Researcher: The target is QatB, a bacterial protein associated with the Qat anti-phage system: MAPAGRFRATNVNLGEWARTGDRGQLKRGMGHYVAKGYAGSSTATRRMASTAQTANSLFTALGGGAANSFAAPGAPLDPALTASMSADEIMDAVVEAVRPVDGTQDSEANRAAIMDALSDVLTEFPDADLRNLLPEQREVAIERFVAADIFRRVDLDIGAKVLAKAPTAAAGMGRMREMRDFVREHVSEAFRKVRAAGQTFVASRVTQIVQMAIRETFTVFESYVE

The starting design is an 82-residue minibinder: SRKARSRRFRANLRLLRYYLEKLLRHLNFTSFEEVYEVMKDFIKDDFEDGGPSDEENREIKERYRRHIRRQFDEYLRRKRRR

Predicted starting complex, target first:
């Protein structure tokens, strides 16, 4: 449950951005989202602990079975069981293996973000095999999952206000796409920084890498309101 | 391949359904045409240069239009039930 008023500065800035398209207001709104909405980047990162754990499970599930055979949930998909499945069935199997239904809001947000990430991978790599993604494809999947999870949390907290404040329905949907892309850009840059610092994407490191990338993302957001 | 194109369509359909449901719940629309024009920009990349022929790209576009119509009609039925 979000406390009343903690998004006031966020709503003022994102509402103005929704009305005018002023990207400076998008930046300040996201800064306040972290600084006031979640009391800072450290707290915001801790609130996303399940996201980092889910990302690790997702990475393992997409890897085709060679590494980390003892990880559960998130064990690699069984090729014999998935050989006849459609892409939709494989996506559903991935979601169930990685984040089964447990009735929580965090679980449902993670499940939705997994679906968004897999859809992005299939759009960017039309010939990808979700049973066994190539290393580059798995890294993209994790980056898109983290970005989708952050975006969906922001959307849940303030997305209706963005749509309500936009001058037309088309502008409102454009603003939502712009916000999604803004989050993606920042998350991608955060992962780039983490990799440049020497982190290697292997199953034993994914949770830590994701936590570092989330922290970096929120630190940059928070810096917009210093 | 046909399988790759089908996979891409199904993946994109999940995103389409999410944005369309959000659009319908939070904004007032009076016609399918109004809704379709807004949603068209979200899906155009999938049917522009995405398939092996112009005919197949038109087929993908018509598939999306039918799905948007279906979801719009379902939304109107739910609204009429109060």

Where does it sit?

Modeller: Its first helix runs from the target's P126, D88 and S119 past R152 and D155 to a nonpolar patch around L163, A169 and M173. Its second helix meets that patch and the target's R177. All structures and binding effects here are computed, not measured.

Researcher: The first trial pairs Y18F with D46E. The binder's Y18 touches the target's R152 and hydrogen-bonds to D155, while D46 has no steady partner.

Modeller: The pair is predicted to bind better and becomes the current lead. F18 rests against the target's F151 and R152, while E46 lies along R177 and forms a salt bridge with R180. Nonpolar contact and a longer acid's reach may both help, but neither change is isolated.

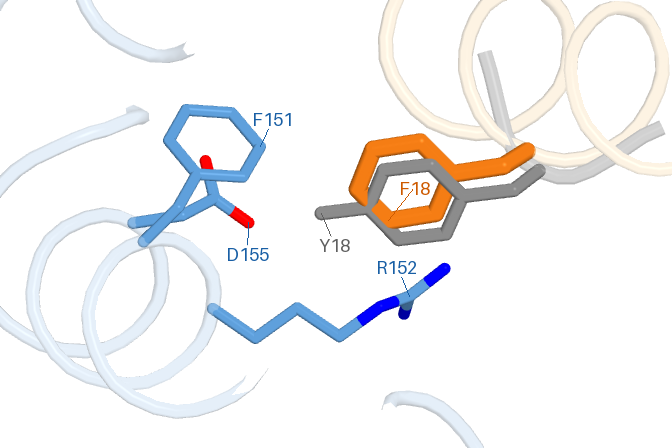
Y18F near the target's F151, R152 and D155, with the old side chain gray, the new one orange and target residues blue. In every panel, a dashed line is a polar contact in that particular model; only those that persist from model to model count as bonds in the text.

Researcher: What about A4K, where the binder's first helix touches the target's P126?

Modeller: Predicted binding is about the same, so the current lead stays. K4 keeps that contact and adds a salt bridge to the target's D127, perhaps too exposed to water to matter.

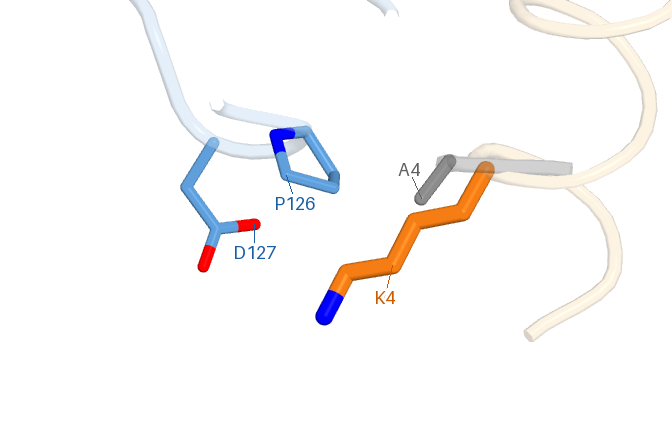
A4K beside the target's P126 and D127.

Researcher: F42D replaces a second-helix ring that leans on the target's M173.

Modeller: That variant is a poorer predicted binder and is dropped. Its placement is uncertain, but a charge probably suits the methionine less than a nonpolar ring does.

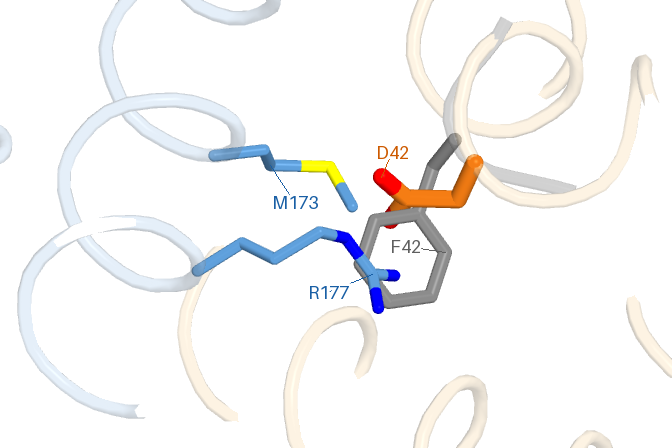
F42D with the target's M173 and R177.

Researcher: E46K reverses the charge facing the target's R177 and R180.

Modeller: It is predicted to bind far worse, with no reliable binding arrangement. Lysine would presumably trade a salt bridge for repulsion from both arginines. E46 stays.

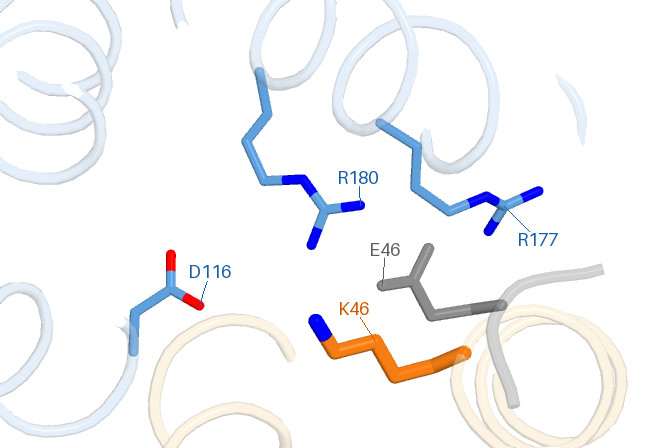
E46K near the target's D116, R177 and R180.

Researcher: And K22N? That first-helix lysine forms a salt bridge with the target's D155.

Modeller: This is a far poorer predicted binder, so K22 remains. The model cannot place it confidently; asparagine likely lacks both the charge and the reach to pair with the aspartate.

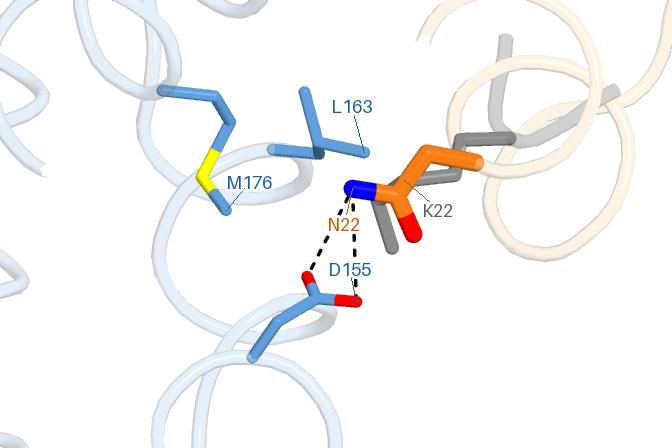
K22N with the target's D155, L163 and M176.

Researcher: A4S puts a small polar residue where alanine meets the target's P126.

Modeller: It is predicted to bind about as well, and is not kept. Serine only grazes the proline. With lysine also tolerated, this contact seems to contribute little.

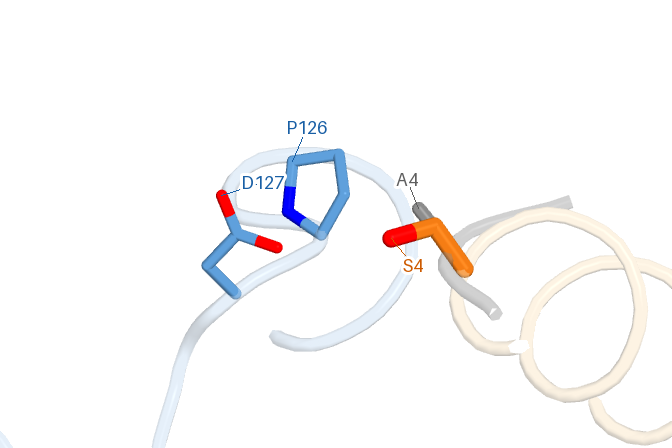
A4S beside the target's P126 and D127.

Researcher: Next, K22M comes with F42V, altering the binder's contacts with the target's D155 and M173, respectively.

Modeller: Together they are predicted to bind worse, and both are discarded. M22 touches the target's F151, D155, M173 and M176, and V42 still reaches M173. The binder's R25 and H26 now engage D155. Losing the lysine's salt bridge may outweigh these gains, though the smaller valine could also be responsible.

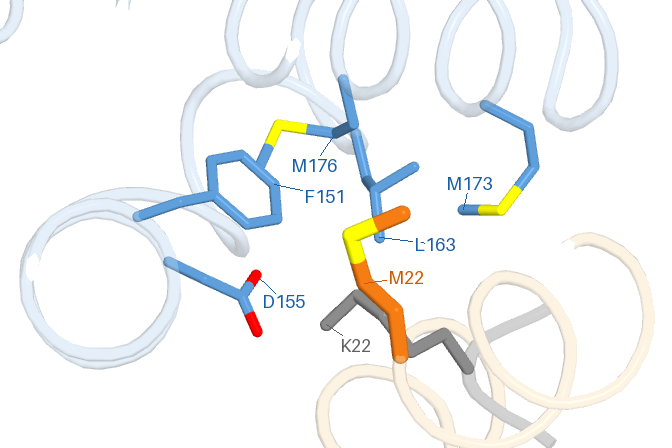
K22M among the target's F151, D155, L163, M173 and M176.

Researcher: R10H shortens a first-helix residue that has a salt bridge to the target's D88.

Modeller: Predicted binding hardly moves, and the current lead stands. H10 only brushes D88, but the binder's R7 and R14 gain salt bridges to the target's D127 and D116, which may compensate.

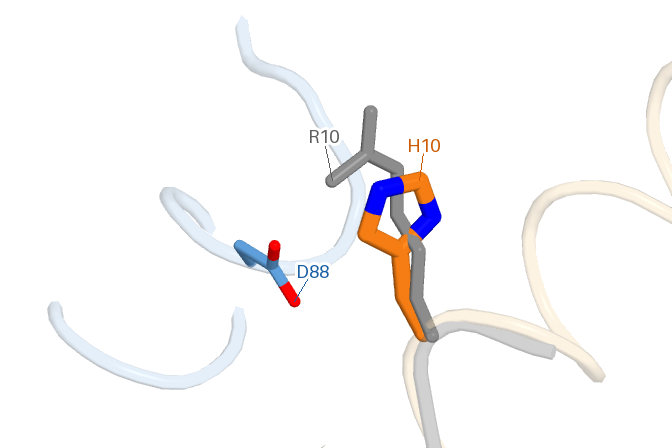
R10H next to the target's D88.

Researcher: How about H26L with V38F? H26, on the first helix, touches the target's A160 and L163; V38, on the second, touches A169.

Modeller: The combination is a far poorer predicted binder and is set aside. No dependable complex emerges. Phenylalanine might crowd a snug spot, or histidine's polar ring might be needed; this trial cannot separate the two.

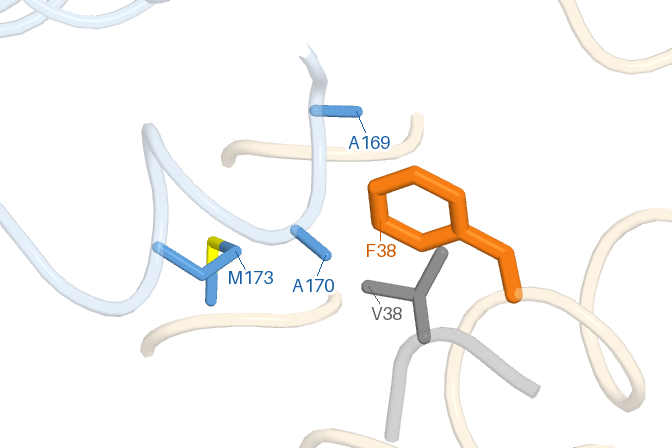
V38F near the target's A169, A170 and M173.

Researcher: L23Y enlarges a first-helix leucine lying against the target's M173.

Modeller: The variant is predicted to bind far worse, so leucine stays. Without a trustworthy structure, I can only infer that tyrosine is too bulky or polar for this nonpolar spot.

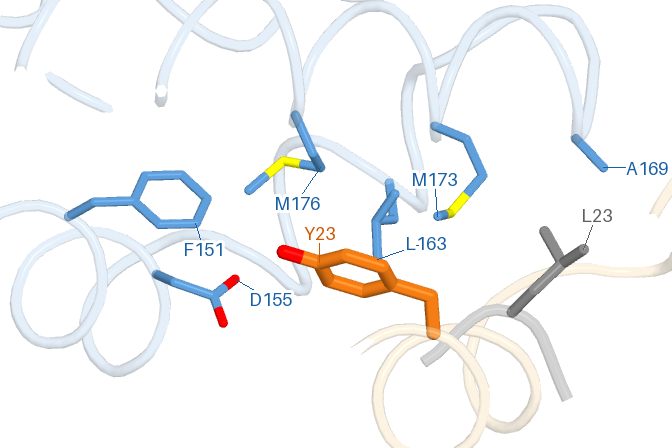
L23Y amid the target's F151, L163, A169, M173 and M176.

Researcher: Then A11E with F18N. The binder's A11 sits against the target's S119, and F18 against F151 and R152.

Modeller: These give a far poorer predicted binder, and neither is kept. Its position on the target is unresolved. Glutamate may not fit where alanine does, and asparagine gives up the ring's broad surface; either could explain the loss.

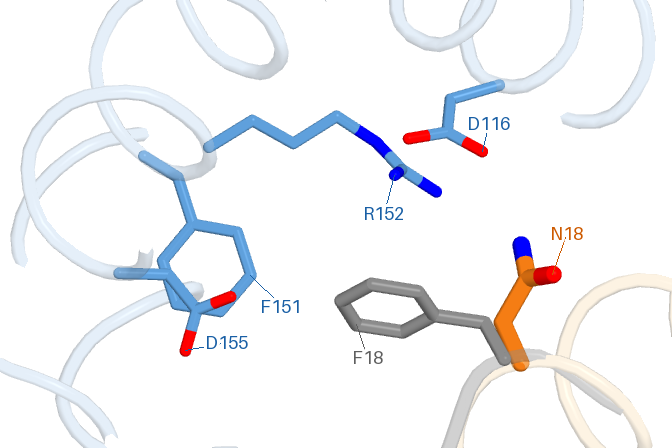
F18N, laid onto the earlier design's pose, with the target's F151, R152 and D155.

Researcher: L15I changes a first-helix leucine that only skims the target's R180.

Modeller: It is predicted to bind better and becomes the current lead. I15 merely grazes the target's D120. The binder's D45 trades its salt bridge with R177 for a backbone hydrogen bond, while M39 and F42 lose contact with the target's M173. These contacts do not explain the gain.

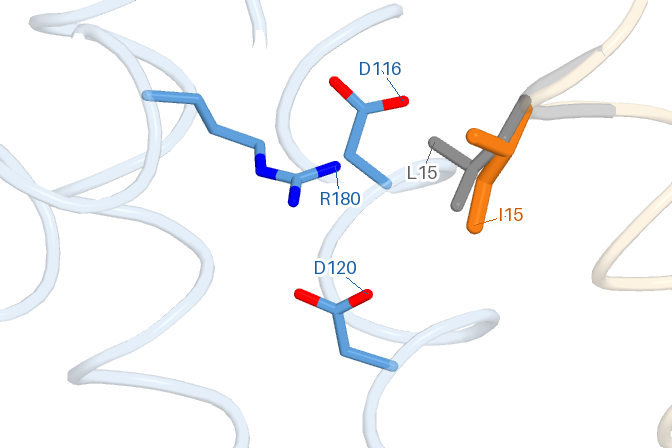
L15I near the target's D116, D120 and R180.

Researcher: V38I adds one carbon where the binder meets the target's A169.

Modeller: It is an equally good predicted binder, more or less, so V38 stays. Isoleucine keeps the contact, suggesting room for a little extra bulk but no reward for it.

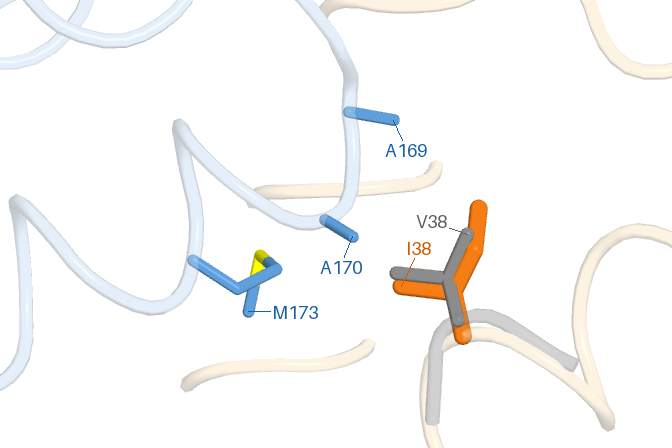
V38I with the target's A169, A170 and M173.

Researcher: And E46I? In the current lead, that glutamate has salt bridges to both of the target's arginines, R177 and R180.

Modeller: With isoleucine, the design is predicted to bind far worse, so E46 remains. I46 still touches R177, but both bridges vanish, as does the one between the binder's R14 and the target's D88. Taken with E46K, this suggests that the negative charge is what counts.

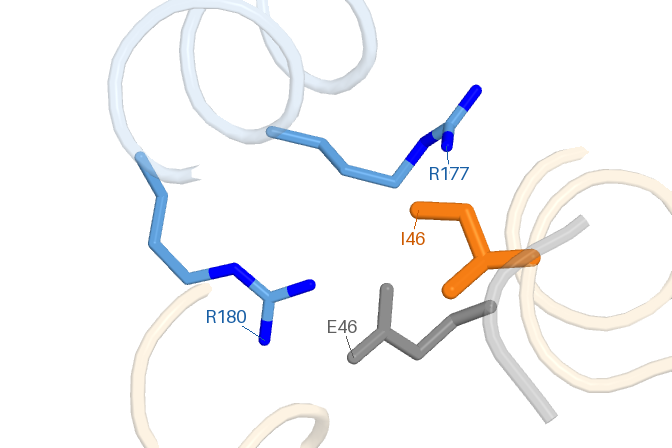
E46I facing the target's R177 and R180.

Researcher: L27Y alters the loop after the first helix, where leucine touches the target's A169.

Modeller: The result is a better predicted binder and takes over as the current lead. Y27 keeps that contact and hydrogen-bonds to the backbone of the target's L163, while the binder's H26 gains a hydrogen bond to the backbone of A164. The loop probably has room for the ring, letting these bonds secure the edge of the patch.

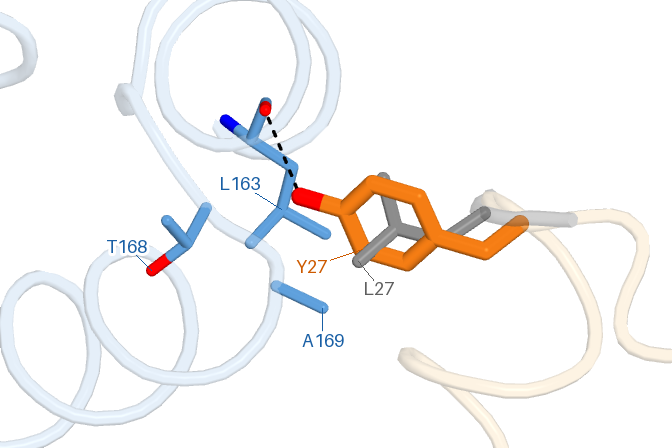
L27Y beside the target's L163, T168 and A169.

Researcher: K22W replaces the lysine that now lies along the target's L163 and M176 while pairing with D155.

Modeller: It is predicted to bind far worse and is not adopted. W22 hydrogen-bonds to D155 and touches the target's L163, G172, M173 and M176, but the salt bridge is gone and the binder's H26 loses A164. Asparagine, methionine and tryptophan all lack the positive charge, which plausibly matters more than added surface.

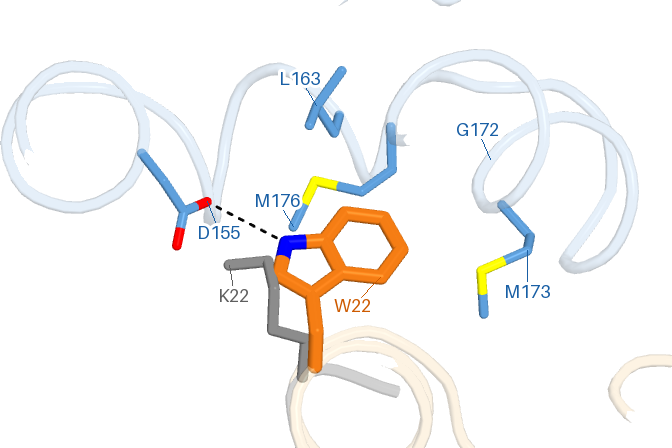
K22W among the target's D155, L163, G172, M173 and M176.

Researcher: Which design is best overall?

Modeller: The one carrying L15I, Y18F, L27Y and D46E, which is predicted to bind far better than the start, with a confidently modelled interface: SRKARSRRFRANLRILRFYLEKLLRHYNFTSFEEVYEVMKDFIKDEFEDGGPSDEENREIKERYRRHIRRQFDEYLRRKRRR

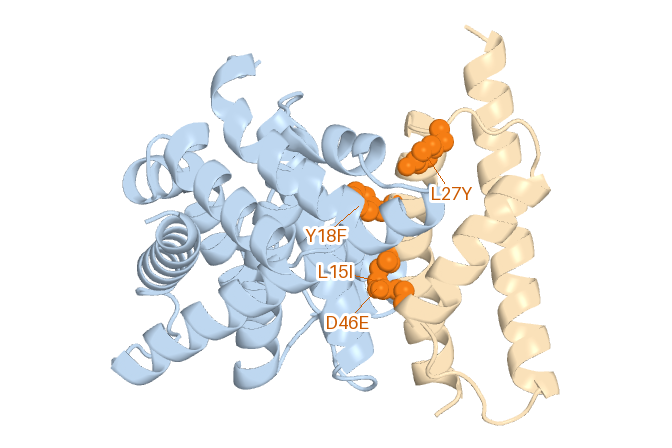
The final complex, with the target pale blue, the binder pale orange and side chains that differ from the start as orange spheres.

Researcher: So what does this target want from a binder?

Modeller: The predictions favor a nonpolar interface with matched charges: lysine at binder position 22 for the target's D155, and glutamate at 46 for R177 and R180. They favor leucine at 23 against M173, valine or isoleucine at 38 against A169, and tyrosine at 27 for a backbone hydrogen bond. Phenylalanine at 42 and isoleucine at 15 are preferred too, the latter for unclear reasons. Phenylalanine at 18 and alanine at 11 look suitable, though they change only alongside other residues. Positions 4 and 10 appear tolerant.

The predictions argue against removing the charge at 22 or 46, an acid at 42, and tyrosine at 23. Extra contacts do not appear to make up for losing either key charge.